User: How does this 88-residue minibinder sit on its target, the septation protein SpoVG from Acetobacteraceae?

Target: MKAPLIERVVVKVIDRDLAFVELRLPGVLLKGMRAHRKSDGSVFLQPPTREGSDGRFWPLYTLQPGIAEAAVRAVRAQWSLADQHGLRGYI

Starting binder: SNNDGDKVTLSVTYRTEDGIEIVREYDVKSIKDVPRVFRKLVKIYKPVAKGRPLTISVEIKSPGKPPRIIPLPDDLSEKEVMELIKKN

Co-folded model of the target and the binder:
């Protein structure tokens, strides 16, 4: 039996295209993430950014591909559940 | 009273088959709506949890007060939910 790569996923579905996400990994709590759903239903994650001294925006953290894939799967499942029941993060 | 600006969030927690803990957050317009929304969430999420434990709590952030986090057992009626919130 394997421990999951992600211990906890917190999801607040805002609308069809946006959700707020928090991830707990072993020893780390990653806050401030957004999930975006494209028109074709695919989902990508966007960590919070800050502006650097050069005016460019940089992510505060990045996810390893395996963790990112697991998080996307979890968030897509939650969006499907929200669609099924007509539930959003504001009631 | 000073209920203006209260932020009310219901959180539903369950574990997936893969062992990941899922928390779904729902902002609720006011404390008075919590009992109705709570019962709706229990109805939706009990089957989703597939017999695994389902945990629901409400967090109430009031201006000038520390946040309150109140666990809501899933068998509470709407009246019991409101009574529990008022007691805490």
């Amino acid at each position: 039996m394997k421990a999951p790569l992600i211990e906890r996923v917190v999801v607040k579905v805002i609308d069809r295209d946006l959700a707020f996400v928090e991830l707990r990994l072993p020893g780390v709590l990653l806050k401030g993430m957004r999930a975006h759903r494209k028109s074709d239903g695919s989902v990508f994650l966007q960590p919070p950014t800050r502006e650097g001294s050069d005016g460019r925006f940089w992510p505060l953290y990045t996810l390893q591909p395996g963790i990112a894939e697991a998080a996307v799967r979890a968030v897509r499942a939650q969006w499907s559940l929200a669609d099924q029941h007509g539930l959003r993060g504001y009631i | 009273s000073n209920n203006d600006g209260d932020k009310v969030t219901l959180s539903v927690t369950y574990r997936t088959e893969d062992g990941i803990e899922i928390v779904r957050e729902y902002d609720v317009k006011s404390i008075k709506d919590v009992p109705r929304v709570f019962r709706k969430l229990v109805k939706i999420y009990k089957p989703v949890a597939k017999g695994r434990p389902l945990t629901i709590s409400v967090e109430i952030k009031s201006p000038g007060k520390p946040p309150r986090i109140i666990p809501l057992p899933d068998d509470l009626s709407e009246k019991e939910v409101m009574e529990l919130i008022k007691k805490n």

Expert: Every structure and binding outcome here is computed from a modelled interface, not measured. The binder's second strand pairs with a target strand: binder E21, V23 and E25 make backbone hydrogen bonds along target E7, V9 and V11. Binder D27 forms a salt bridge with target K12 and, with K29, holds the backbone of the target's C-terminal tail. Binder Y14 and R24 hydrogen-bond to Q78 on a target helix, while the binder's first helix rests against target L81, H85, L87 and I91.

This is our first template. Mutations carry forward only when a design improves on the template and replaces it.

User: What do D18V and K29E do to the binder?

Expert: The design comes out behind in the prediction. Both loop positions keep their roles: residue 18 grazes target P4, and residue 29 bonds to target I91 through its backbone. The contacts don't explain the decline.

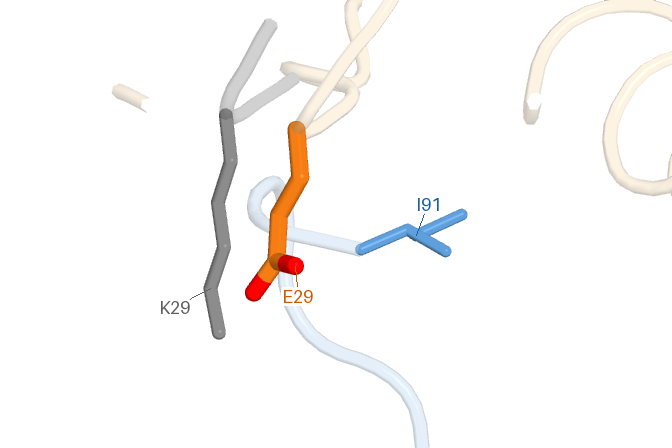
K29E beside target I91, with the old side chain gray, the new one orange and target residues blue. Throughout, dashed lines are the polar contacts of just the one model drawn; the discussion ignores those that don't recur across predictions.

User: What about D27A with Y45F?

Expert: The calculation disfavors it. Alanine keeps the strand's backbone bonds to the target's tail but loses the salt bridge to target K12. On the binder helix, F45 still meets target L81 and adds L87. The lost charge pair is a plausible cost, though neither mutation is tested alone.

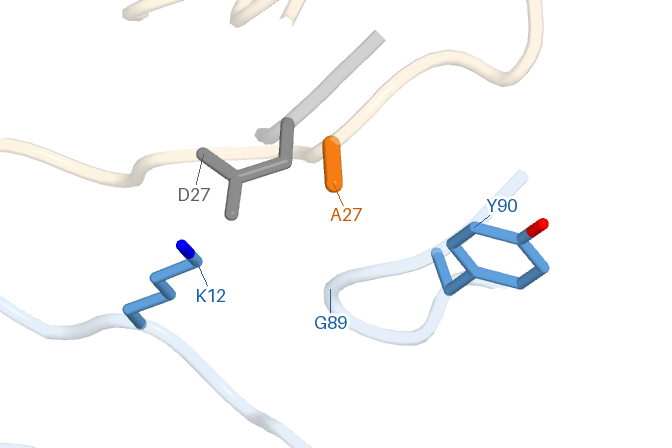
D27A with target K12, G89 and Y90.

User: And I20V with D27W?

Expert: This is expected to be a weaker binder. Tryptophan spreads over target K12, I14, G89 and Y90, and binder E25 takes over the salt bridge. However, binder K29 loses its backbone bond to target I91, and the smaller V20 only skims target P4. Broader coverage at 27 apparently fails to offset those losses.

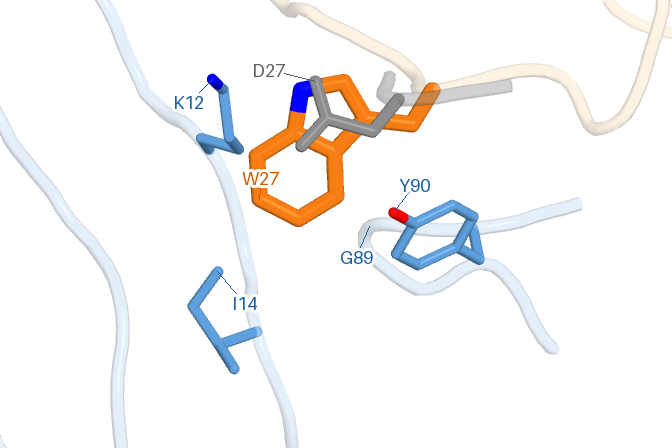
D27W among target K12, I14, G89 and Y90.

User: How do E25I and D27P fare?

Expert: They come out ahead in the prediction and enter the template. I25 keeps its backbone bond to target V11 and lies against V10, V11 and K12. Proline rests on target K12 and Y90, giving up the salt bridge and the backbone bonds to the tail. Target Q78 loses its hydrogen bonds to binder R24 but gains Y45 as a partner. Isoleucine's branched, nonpolar side chain may suit this valine-rich strand, but the credit belongs to the pair.

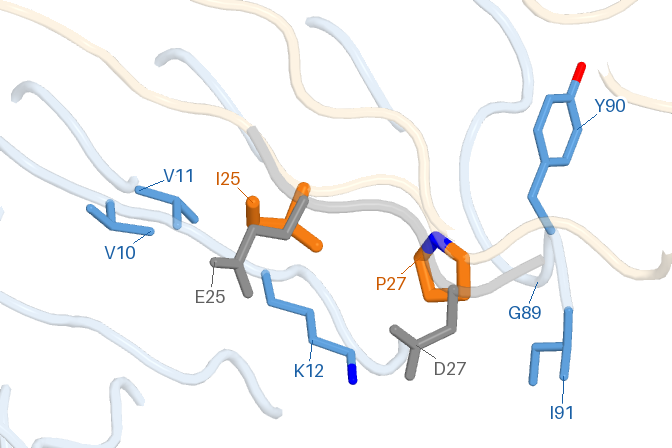
E25I and D27P with target V10, V11, K12, G89, Y90 and I91.

User: What happens with D18E and I44N?

Expert: Predicted binding is about level, so the template stays. Loop residue 18 remains at the fringe of target P4. On the helix, asparagine keeps target H85 but loses L87. Gains elsewhere, including binder Y45 against target H85, may compensate.

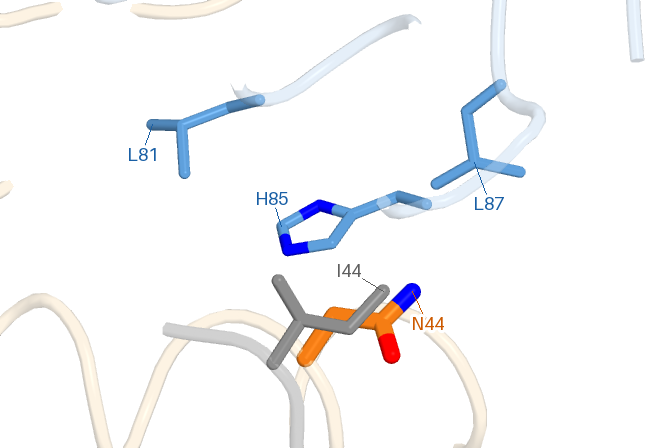
I44N near target L81, H85 and L87.

User: And I25F with K29W?

Expert: That design falls far behind in the prediction. F25 retains only target V10, losing V11 and K12 along with the backbone bond to V11. In the loop, W29 gains contact with target Y90. The ring at 25 may be too bulky to let the strands pair closely.

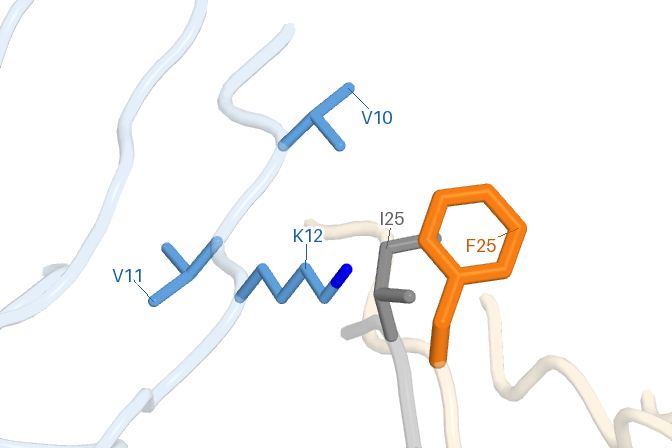
I25F facing target V10, V11 and K12.

User: What about E21R and I22S?

Expert: The calculation strongly disfavors them. In the template, E21 bonds to the backbone of target E7 and V9 and forms a salt bridge with R8, while I22 sits against target V9 and Q78. Both replacements merely brush the target. Arginine probably repels target R8, and serine offers little nonpolar surface, so either could loosen this end of the strand.

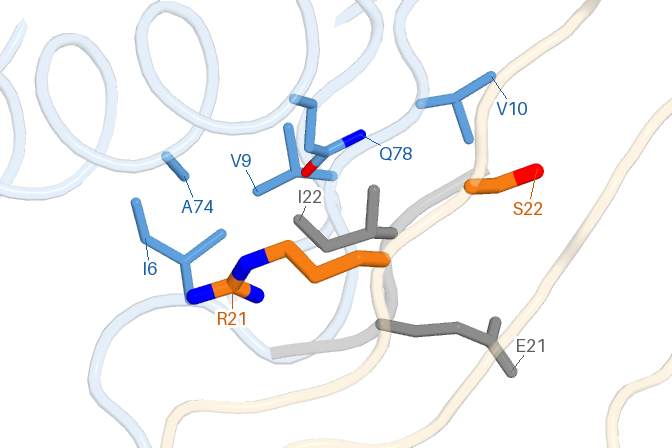
E21R and I22S with target I6, V9, V10, A74 and Q78, the old binder laid onto the new pose.

User: How does P27M with Y45F compare?

Expert: Weaker binding is expected. Methionine adds target I14 and G89 and a backbone bond to I91, but binder R24 and I25 lose packing against target V11. F45 keeps target L81 yet lacks the hydroxyl that bonds to Q78. Those losses may outweigh methionine's longer reach.

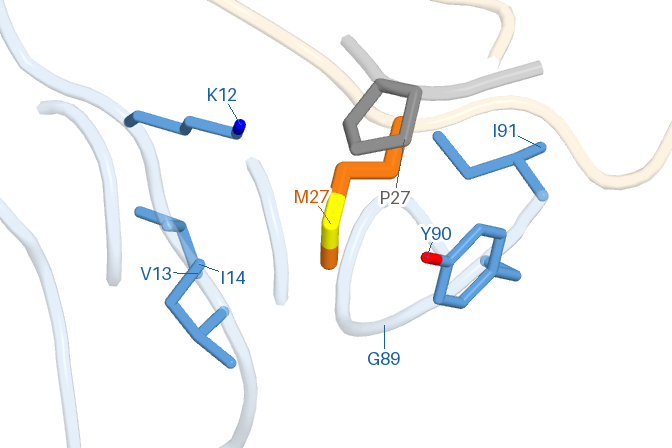
P27M with target K12, V13, I14, G89, Y90 and I91.

User: What do V28L and L41A do?

Expert: The calculation favors this design, which becomes the template. Loop residue 28 shifts its glancing contact from target Y90 to I91, and helix residue 41 stays at the edge of target L87. Elsewhere, binder R24 regains its hydrogen bonds to target Q78, and binder I20 settles against target P4. The benefit may be indirect, through a change in how the binder sits.

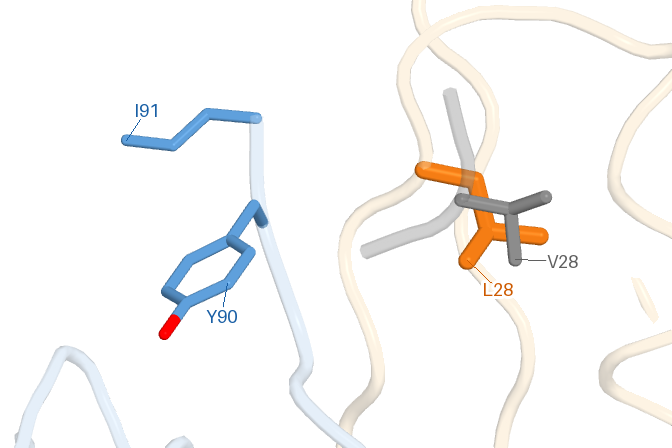
V28L near target Y90 and I91.

User: And K40R with Y45K?

Expert: This is expected to be a much weaker binder. R40 keeps the hydrogen bond to target H85's backbone but leaves L87. K45 still reaches target Q78 and L81, while binder R24 loses its bond to Q78's backbone. Both mutations are on the helix facing the target's leucines, and lysine may cover that nonpolar patch less well than a ring.

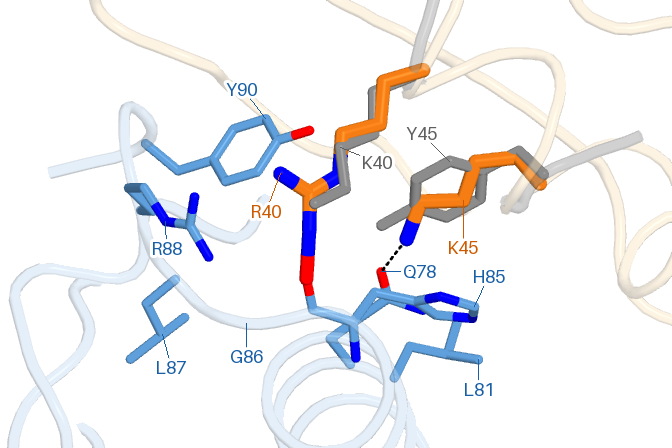
K40R and Y45K with target Q78, L81, H85, G86, L87, R88 and Y90.

User: What about Y14R and G19V?

Expert: The design comes out far behind in the prediction, with no reliable placement on the target. In the template, Y14 on the first strand bonds to target Q78, and G19 lies near target M1, P4 and E7. Valine might strain a backbone shape that glycine allows, but the new contacts can't be read.

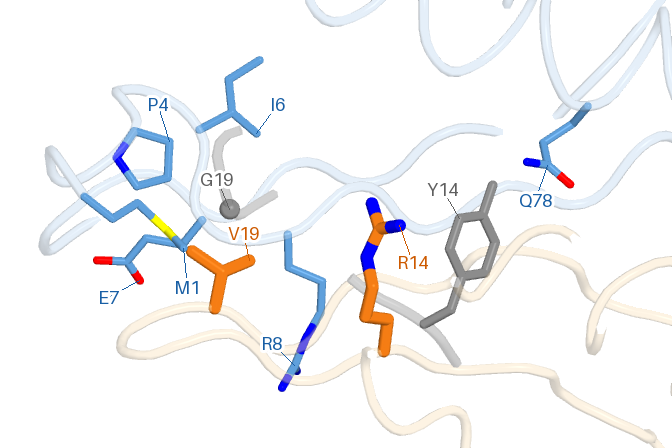
G19V and Y14R laid onto the earlier design's pose, with target M1, P4, I6, E7, R8 and Q78.

User: What if I25E and P27D restore the starting residues?

Expert: The prediction is roughly a tie, so the template keeps I25 and P27. E25 maintains the strand pairing, and D27 recovers the salt bridge to target K12 and backbone bonds to G89 and I91. Binder Y45 loses its bond to target Q78. The earlier advantage of isoleucine and proline therefore seems to depend on the surrounding sequence.

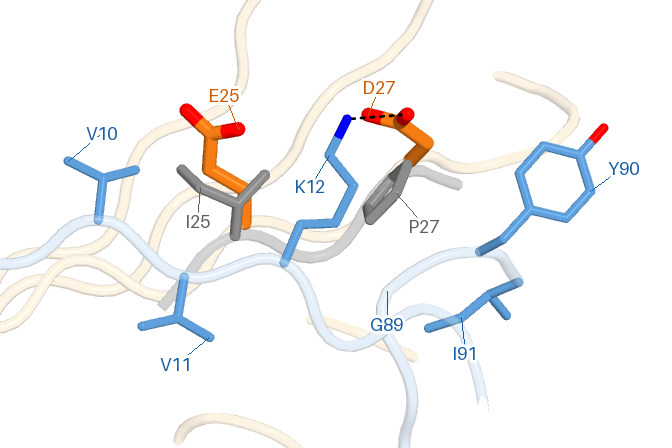
P27D and I25E with target V10, V11, K12, G89, Y90 and I91.

User: How do I22F and V23I fare?

Expert: They are heavily disfavored by the calculation. F22 extends from target V9 to V11, A74 and Q78, and I23 keeps valine's contacts. Farther along the strand, binder R24 loses a hydrogen bond to target Q78, and binder I25 and P27 lose packing against target V11 and G89, respectively. The extra bulk may displace its neighbors.

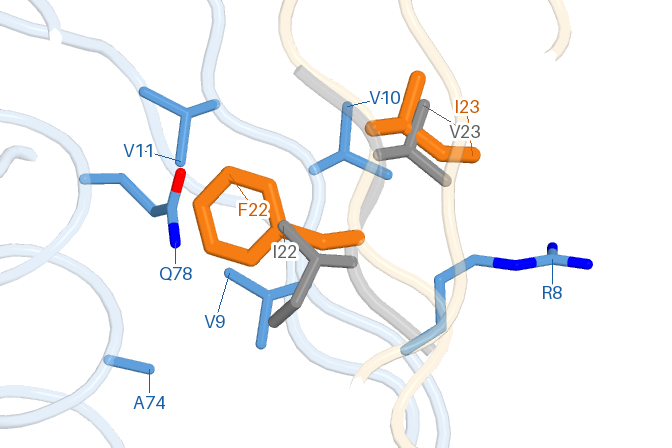
V23I and I22F with target R8, V9, V10, V11, A74 and Q78.

User: And Y14H with R24K?

Expert: Much weaker binding is expected. H14 scarcely reaches target Q78, and K24 keeps target V13 but loses Q78 entirely. Histidine is shorter than tyrosine, and lysine lacks arginine's broad hydrogen-bonding tip, so both may be poor at bridging from the binder's sheet to the target helix.

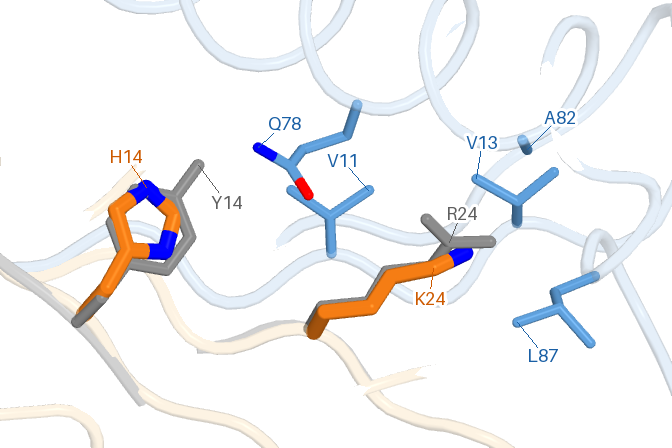
R24K and Y14H with target V11, V13, Q78, A82 and L87.

User: What happens with L28I and V48A?

Expert: The prediction puts this design far behind. Loop residue 28 loses its faint touch on target I91, helix residue 48 no longer reaches target L81, and binder R24 drops a hydrogen bond to target Q78. Alanine is probably too short to cover the leucine, though either mutation could contribute.

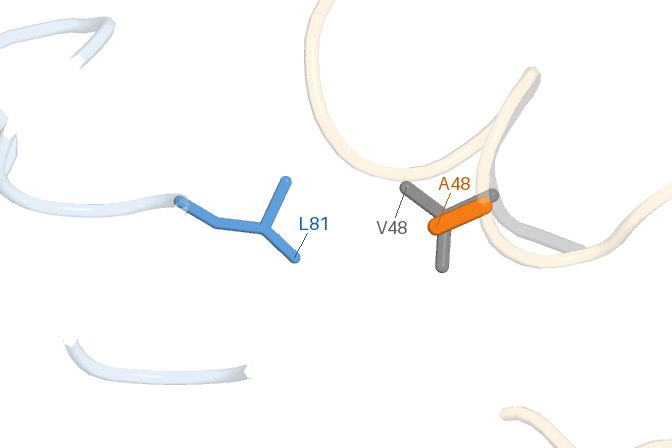
V48A opposite target L81.

User: What about L28F and D33A?

Expert: This is expected to be a stronger binder, and it becomes the template. F28 rests against target I91, which leucine only grazes. A33, on the helix, now brushes I91 too, and binder K29 meets target Y90. Binder R24 loses its hold on target Q78, so that contact appears dispensable here. A larger nonpolar surface with less charge nearby plausibly suits the target's terminal isoleucine.

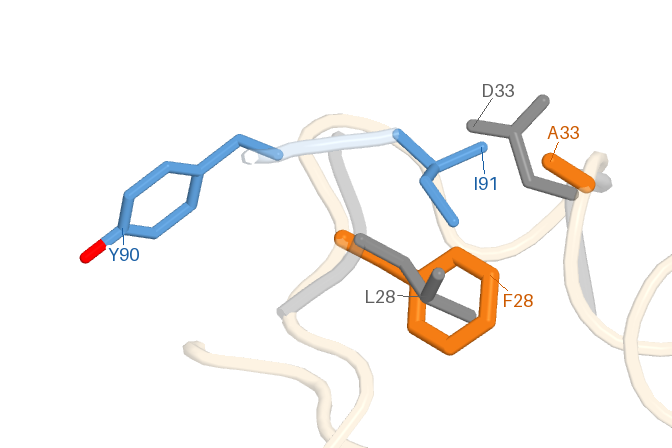
L28F and D33A beside target Y90 and I91.

User: And R24K with A33D?

Expert: The calculation disfavors it by a wide margin. Lysine lies against target V11, V13 and Q78 but lacks arginine's bond to the backbone of target L87. D33 has no lasting contact, and binder P27 and F28 lose their grip on target I91. The tail seems less well held, whether from the lost bond, the restored charge or both.

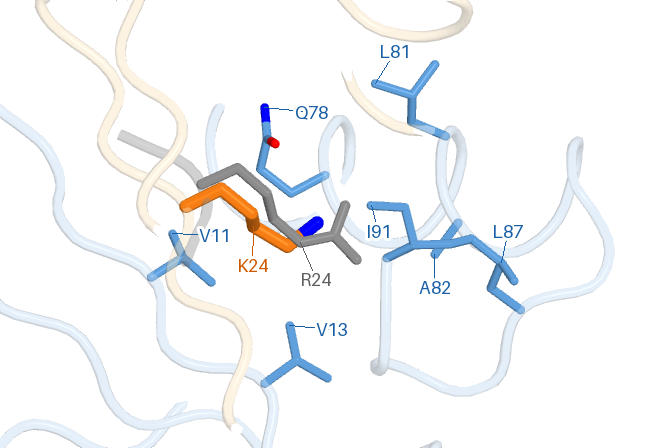
R24K with target V11, V13, Q78, L81, A82, L87 and I91.

User: How do Y14K and I20M compare?

Expert: They come out far behind in the prediction. K14 loses the hydrogen bond to target Q78, while M20 keeps target I6 and trades P4 for V9. Binder K40 also loses its bond to target H85. Every replacement of Y14 accompanies a large decline, suggesting that tyrosine matters, although each comes with another mutation.

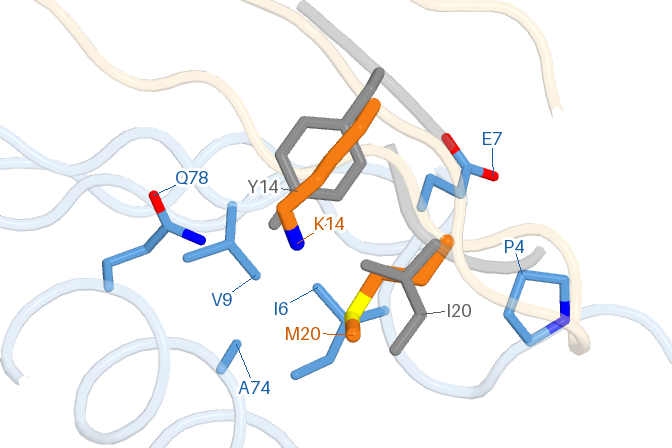
I20M and Y14K with target P4, I6, E7, V9, A74 and Q78.

User: What do Y26F and V48A do?

Expert: The result is expected to be a weaker binder. On the strand, F26 keeps tyrosine's contact with target L87, but A48 again loses target L81, and binder R24 loses its bond to L87's backbone. Both designs containing V48A decline, consistent with a need for valine's reach.

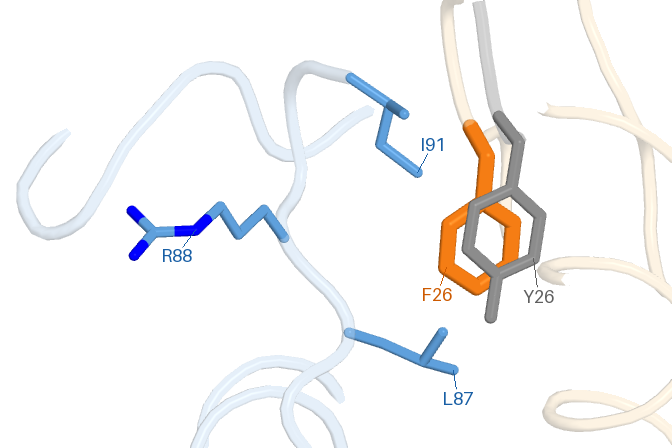
Y26F near target L87, R88 and I91.

User: Which design is best overall, and what does this target want?

Expert: The template carrying E25I, D27P, V28F, D33A and L41A is best, far ahead of the start in the prediction and with a confidently modelled interface.

Final binder: SNNDGDKVTLSVTYRTEDGIEIVRIYPFKSIKAVPRVFRKAVKIYKPVAKGRPLTISVEIKSPGKPPRIIPLPDDLSEKEVMELIKKN

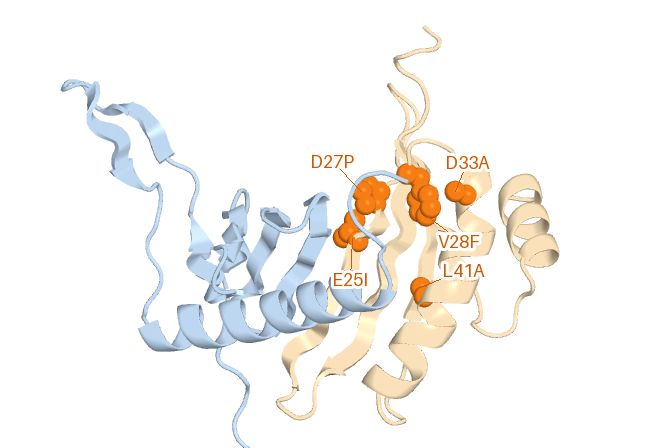
The final complex, with the target pale blue, the binder pale orange and side chains that differ from the start as orange spheres.

Expert: Mutations come in pairs here, so single-residue preferences are inferences. The predictions favor an intact pairing of binder positions 21, 23 and 25 with the target strand, with an acidic residue at 21 facing target R8 and moderately sized nonpolar residues at 20, 22 and 23. At 25 and 27, isoleucine with proline serves well, and glutamate with aspartate can match them.

Around that strand, they favor tyrosines at binder 14 and 45 for target Q78, arginine at 24 and lysine at 40 for hydrogen bonds to the target backbone, and valine at 48 for target L81. Near the tail, they prefer phenylalanine at 28 with alanine at 33 beside target I91, and accommodate a small residue at 41.

They argue against aromatic bulk at binder 22 or 25, positive charge at 14, 21 or 45, lysine at 24, and shrinking 22 or 48. Extra contact at one position tends to be disfavored when its neighbors lose their hold on the target's strand or tail.